User: The target is aminopyrimidine aminohydrolase: MRTTQRLYEAAHPIWEQCHDHPFVRGIGDGSLDLEKFRWFLLQDYLYLFDYARVFAYGVVKARDPGLMRTFSANVDAILGGEMKVHRAYMARLGITEEQVFSVQPALSNLSYTHYMLSCAAAGGPAEIIAAILSCSWSYAEIGTRLAAIPGAADHPFYGEWIRSYAGEDYQKTNDALVELMDTLAESCTEAEYQRLEEIFVNCSRYELGFWEMAWTLER

The starting design is a 64-residue minibinder: SLEEAEAKLQAAQAKGEDLFERLLANGELRSEEGFSSAVKEIIGYFDELLSDEDWKEIVAAQNR

Backbone model:
Amino acid sequence: MRTTQRLYEAAHPIWEQCHDHPFVRGIGDGSLDLEKFRWFLLQDYLYLFDYARVFAYGVVKARDPGLMRTFSANVDAILGGEMKVHRAYMARLGITEEQVFSVQPALSNLSYTHYMLSCAAAGGPAEIIAAILSCSWSYAEIGTRLAAIPGAADHPFYGEWIRSYAGEDYQKTNDALVELMDTLAESCTEAEYQRLEEIFVNCSRYELGFWEMAWTLER
Amino acid sequence: SLEEAEAKLQAAQAKGEDLFERLLANGELRSEEGFSSAVKEIIGYFDELLSDEDWKEIVAAQNR
């Protein structure tokens, strides 16, 4: 069985709760309160800087130049790609850069990003990918499922969010990260695999907690 | 030699980790431009310390 198949099966029950979360459903049916989306956007923007920092640990720790370039390309994809969508939404909502950097990460956000950075600092490329992959892969799945809802991808406000994660660029990037996880774990022992699974499942729990944080307007 | 190539890799990684951790501690990785510049500088340490031949030896050792 592929390492990523084992990881998916371990995390999938948690991802089903993410798909069923009222925040995610609200994006899909267009009912989500803008106040909750605004809070999510502010928190996720801060999260994405730390998410990019996790990939930057990969640049430092890479043992071949191809892998180093892969980690560097992912830093660029976040900073110049995913964060661009967030900045566009911030402009539509009248959120200034000054307002963004006056916001503190909510406890769930802080805990999640500190966990990922701790894994990255203590581990190597395999642990780094295990830490970031649940975010990338669960969002790819959410995007695909929401885009399949009639009218969702054409919603005048939330449609752009859905299209960004259902889109070919995001999906291909995630597919490449899934393949990379299998490559990095190819020779791992069962004990090493169990560590990767622990990281992947914990980050999946943090994903669910992040939706709840946004839904409850957690500070 | 592989031993020499490995020592160069470890030296570049130590320099990269030192810079990255200092910038994190100072809060300097909070803009797209500053972040991108830091990553380029880190990569530059590897380019400075390792030749293409060093990389070939390191990569070949991983594929046995």

How does it sit on the target?

Reply: Its three helices cover a mostly helical surface. Binder F20 and F35 lie around target R53 and A56, while binder I42, I43 and F46 cover a hydrophobic patch formed by target V59, V60 and M68. The first and third helices meet the target loop around R63. All structures and binding effects here are predictions, and none of these binders has been made or assayed.

User: What does F46L do in the binder's second helix?

Reply: It is predicted to diminish binding sharply. F46 rests against target V60 and M68, whereas leucine reaches only M68, suggesting that a ring is better shaped to span the patch. The start remains the running best.

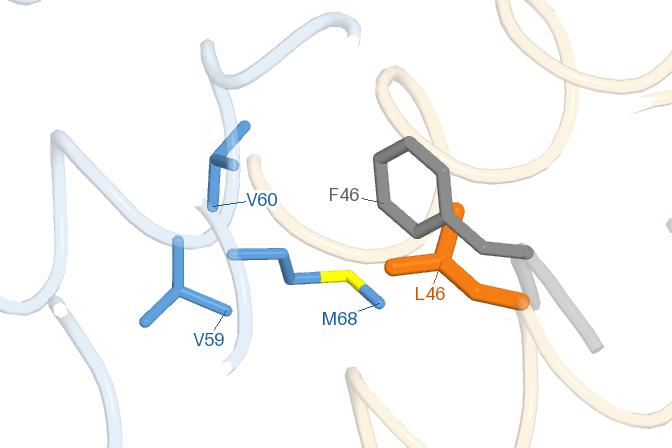
F46L beside target V59, V60 and M68, with the old side chain gray, the new one orange and target residues blue. In every panel, a dashed line is a polar contact in that particular model; the text goes by what most predictions agree on, which may be fewer bonds.

User: And E32S, in the same helix?

Reply: Predicted binding is about the same. Glutamate touches target L79 and forms a salt bridge with R87, while serine hydrogen-bonds to the L79 backbone. The salt bridge seems replaceable, but serine is not kept.

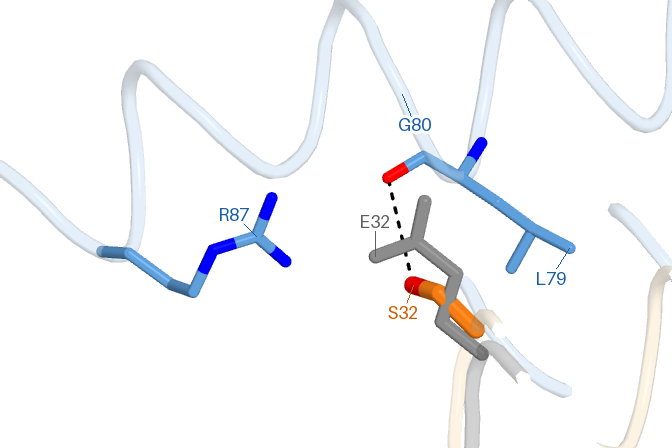
E32S near target L79, G80 and R87.

User: What about Q13V in the first helix?

Reply: This mutation is predicted to diminish binding. Glutamine's hydrogen bond to the backbone of target A62 disappears, and valine only grazes target V60, perhaps because it is too short. Binder Q62 also stops resting against target R63.

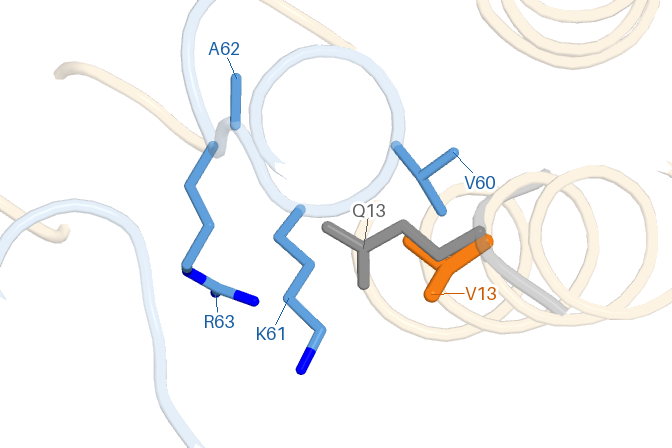
Q13V with target V60, K61, A62 and R63.

User: How does E32P fare?

Reply: It is predicted to boost binding and becomes the running best. Proline keeps the contact with target L79 and adds F49, though the R87 salt bridge goes, as does the hydrogen bond from binder L29's backbone to target R53. Its nonpolar ring plausibly suits these hydrophobic neighbours, and proline is often comfortable near the start of a helix.

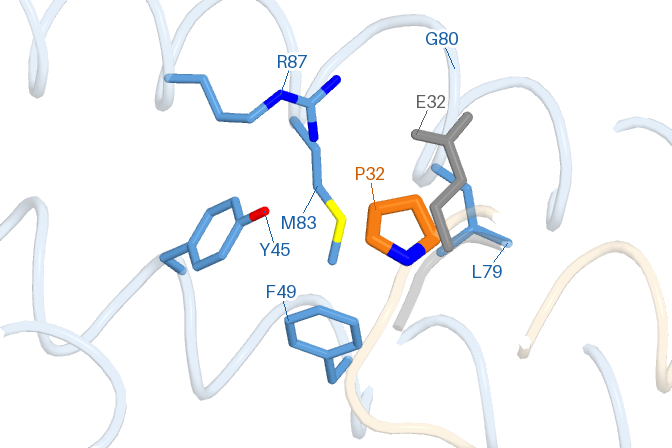
E32P among target F49, L79, M83 and R87.

User: With P32 in place, what does L24Y do?

Reply: It leaves predicted binding essentially unchanged. Both side chains lie against target R53 from the first helix. Tyrosine adds a hydrogen bond to that arginine without evident benefit, so this design is set aside.

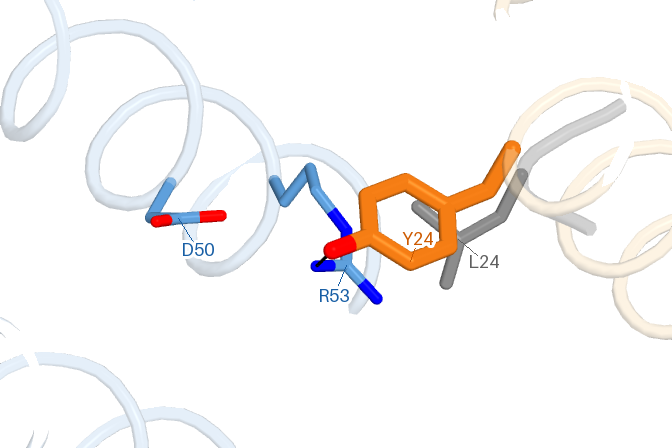
L24Y beside target D50 and R53.

User: What happens with F20L+F35I?

Reply: Together they are predicted to boost binding, and both carry forward. Binder position 20 shifts from target R53 and A56 to A56 and Y57. In the second helix, position 35 keeps target A52 and L79, gives up R53, A56 and V75, and gains F49. Binder V39 now meets target V75. Smaller side chains may let the helices settle better, but neither mutation can be credited alone.

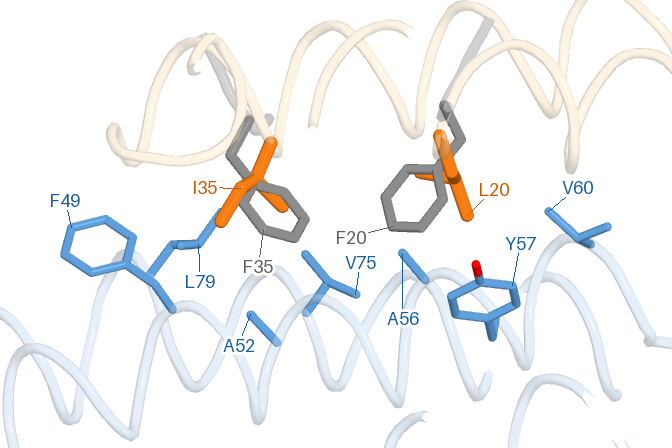
F20L+F35I with target F49, A52, A56, Y57, V75 and L79.

User: And L24Y on this background?

Reply: Here it is predicted to boost binding, and it joins the running best. Tyrosine leans on target R53 as leucine does, and binder V39 loses a contact with target S72, so the contacts do not explain the gain. Possibly the replacement of F20 and F35 changes the space around R53.

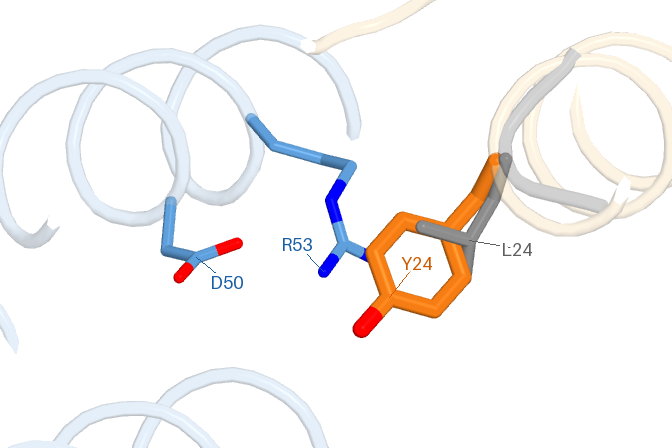
L24Y with target D50 and R53.

User: What does V59I do in the third helix?

Reply: Predicted binding hardly moves, so valine stays. Either residue touches target D64, and the extra carbon finds no new partner.

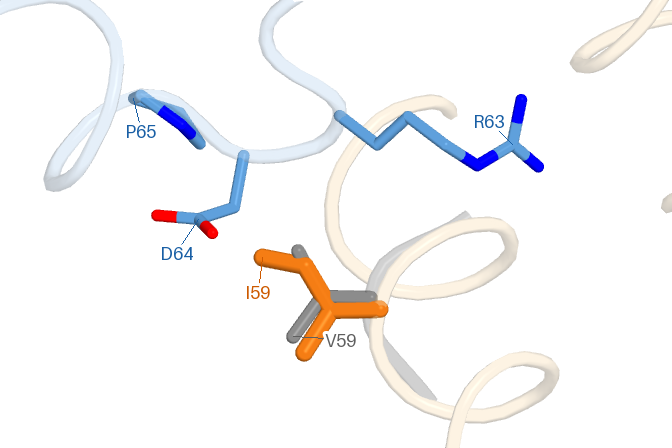
V59I near target R63, D64 and P65.

User: How about E6Q in the first helix?

Reply: Little change in binding is predicted, and E6 is retained. Neutral glutamine gives up the salt bridge with target R63 and finds no lasting contact, while binder Q62 loses packing and a hydrogen bond to the same arginine. These interactions may add little because water competes for them.

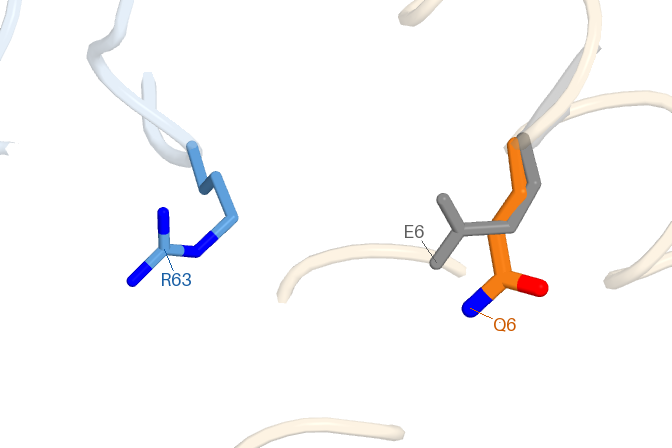
E6Q beside target R63.

User: What is the effect of I42W in the second helix?

Reply: It is predicted to diminish binding greatly. Isoleucine sits against target V60, but with tryptophan the binder cannot be placed reliably, so there are no new contacts to interpret. A reasonable guess is that the bulky ring does not fit. I42 stays.

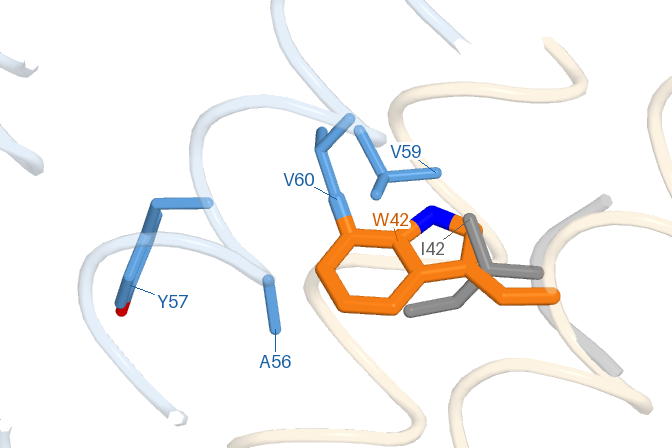
I42W with target A56, Y57, V59 and V60.

User: And F46H?

Reply: Binding is predicted to hold about level, and F46 stays. Histidine preserves the contacts with target V60 and M68 and hydrogen-bonds to the V60 backbone. Binder V39 and I42 gain contact with target V59, and binder Q13 moves its hydrogen bond from the backbone of target V60 to that of K61. Set beside leucine's result, this suggests that a flat ring matters more than hydrophobicity alone.

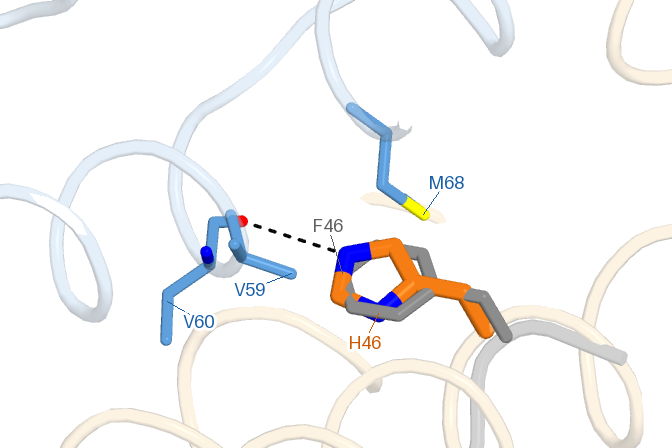
F46H beside target V59, V60 and M68.

User: What does L9W do in the first helix?

Reply: It makes no clear difference to predicted binding and is not kept. Leucine touches target R63, while tryptophan spreads over K61, A62 and R63 and hydrogen-bonds to the A62 backbone. Binder V39 gains target S72, and binder I58 gains R63. However, binder Q13 and Q62 lose hydrogen bonds to the target's V60 backbone and R63 respectively, which may cancel the gains.

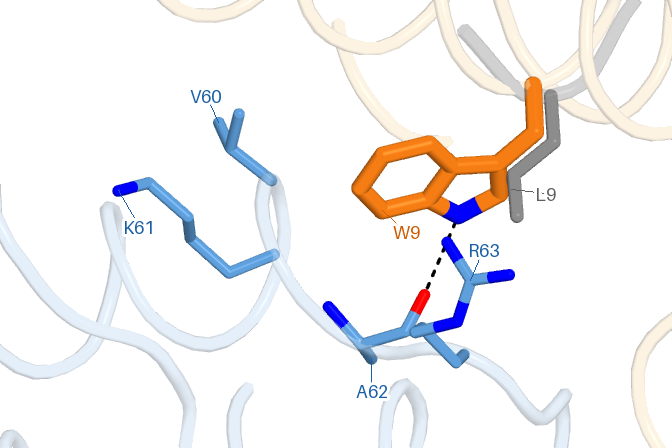
L9W near target V60, K61, A62 and R63.

User: How does L20V compare?

Reply: The mutation is predicted to diminish binding, so L20 remains. Valine keeps target Y57 but trades A56 for R53, while binder I43 picks up target V59. Both phenylalanine and leucine reach A56, so valine may be too short to fill the space over that alanine. It also favors helices less.

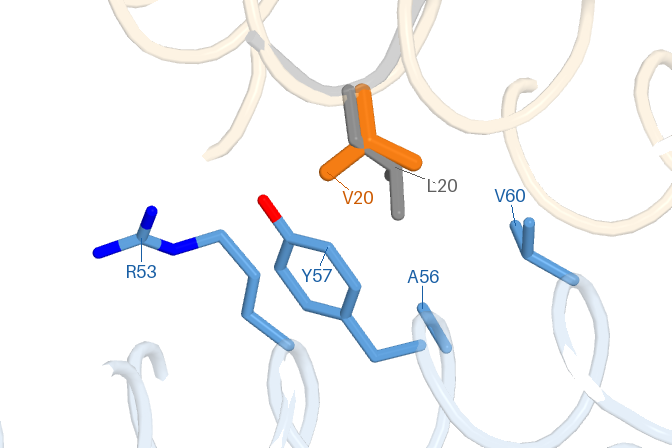
L20V with target R53, A56, Y57 and V60.

User: What about S36R in the second helix?

Reply: The design is expected to bind much like the running best, which keeps serine. S36 only brushes target L79, whereas arginine lies along it and forms a salt bridge with target D76. The cost of immobilizing a long, flexible side chain may offset that.

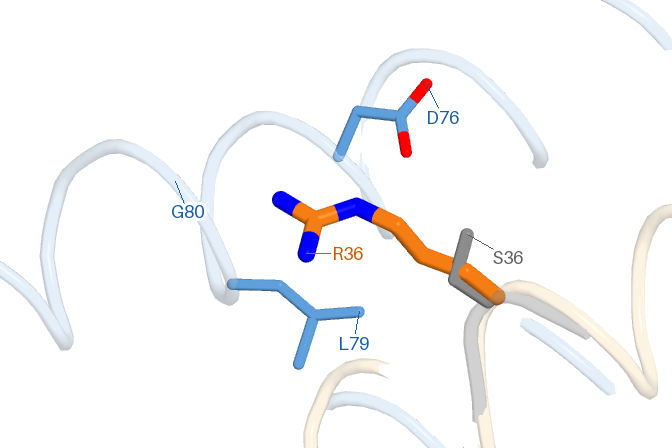
S36R beside target D76, L79 and G80.

User: And Q13I?

Reply: Predicted binding is roughly unchanged, and Q13 stays. In the running best, glutamine rests on target V60 and hydrogen-bonds to its backbone, while isoleucine keeps just the packing. That may suffice where valine's glancing touch does not, although Q13V sits on a different background.

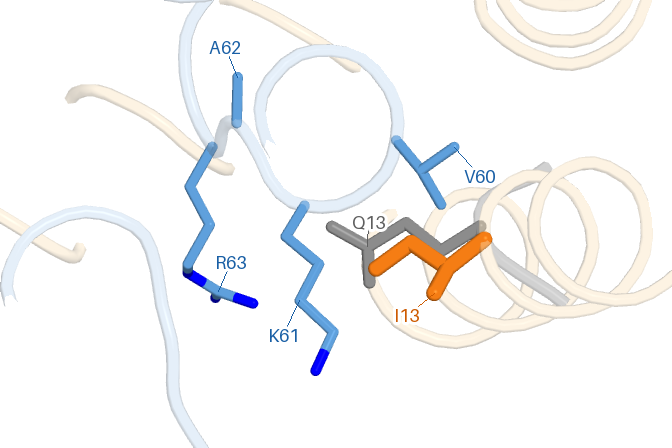
Q13I with target V60, K61, A62 and R63.

User: What does R30S do in the loop after the first helix?

Reply: No real shift in binding is predicted. Arginine now hydrogen-bonds to the backbone of target L46, pairs with D50 and lies against F101, while serine merely skims target F49 and F101. The contacts do not explain why losing so much costs so little. R30 stays.

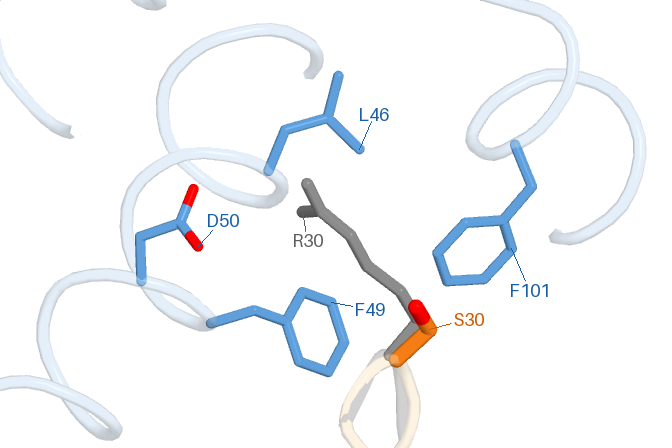
R30S near target L46, F49, D50 and F101.

User: And R30Y?

Reply: This too is predicted to leave binding about level, and is not kept. Tyrosine replaces arginine's interactions with packing against target F49 and D50 and a hydrogen bond to D50, while binder P32 loses target L79. The position appears to accept very different side chains.

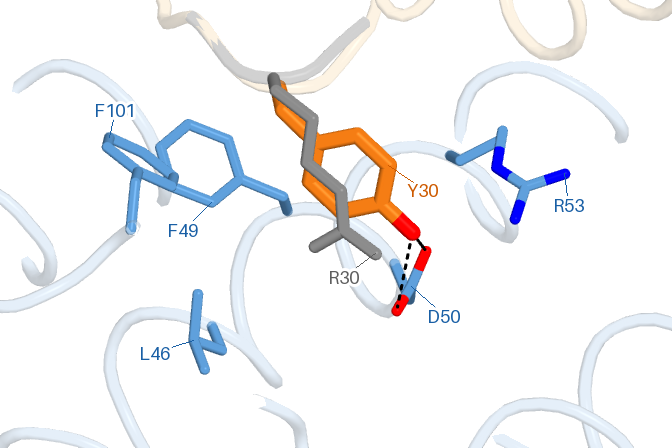
R30Y with target L46, F49, D50, R53 and F101.

User: How does Q62R in the third helix fare?

Reply: Predicted binding is similar, so glutamine remains. Q62 lies against target R63 and hydrogen-bonds to its backbone and side chain. Arginine instead forms a salt bridge with target D64, apparently an even trade.

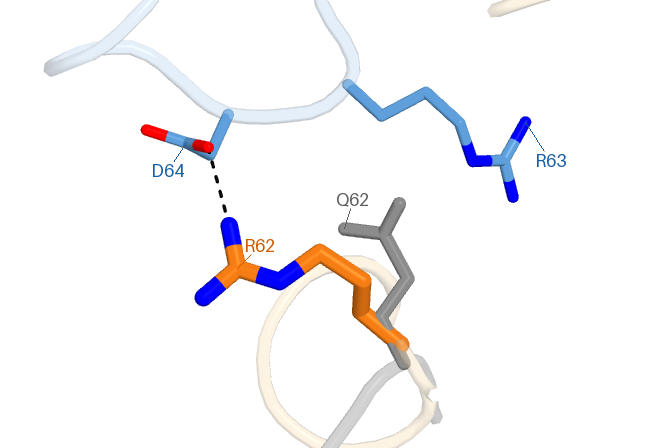
Q62R beside target R63 and D64.

User: Which design is best overall?

Reply: The one carrying F20L+L24Y+E32P+F35I, a combination predicted to boost binding greatly over the start, with a confidently modelled interface: SLEEAEAKLQAAQAKGEDLLERLYANGELRSPEGISSAVKEIIGYFDELLSDEDWKEIVAAQNR

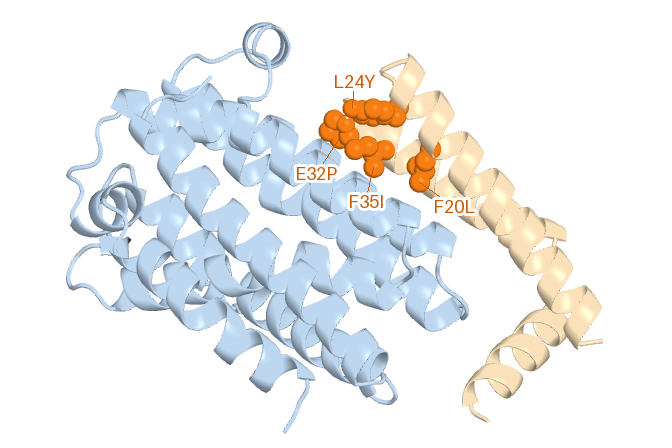
The whole final complex, with the target pale blue, the binder pale orange and side chains that differ from the start as orange spheres.

User: What does this target want from a binder?

Reply: The predictions favor closely fitted, mostly nonpolar side chains along its helices. Binder P32 and I35 cover target F49 and L79, and binder L20 covers target A56 and Y57, with L20 and I35 supported as a pair. Once that pair is present, tyrosine is favored at binder position 24, against target R53. Around target V60 and M68, the predictions favor isoleucine at binder position 42 and a flat ring, phenylalanine or histidine, at 46. Position 13 seems to need enough reach to engage the target, as glutamine and isoleucine do. Binder W55 contacts the region around target R63 and P65, but no mutation probes its importance.

The binder changes to avoid are tryptophan at 42 and leucine at 46 above all, then valine at 13 or 20. Positions 6, 9, 30, 36, 59 and 62 tolerate the substitutions tried, and adding a salt bridge or hydrogen bond there brings no clear gain in predicted binding.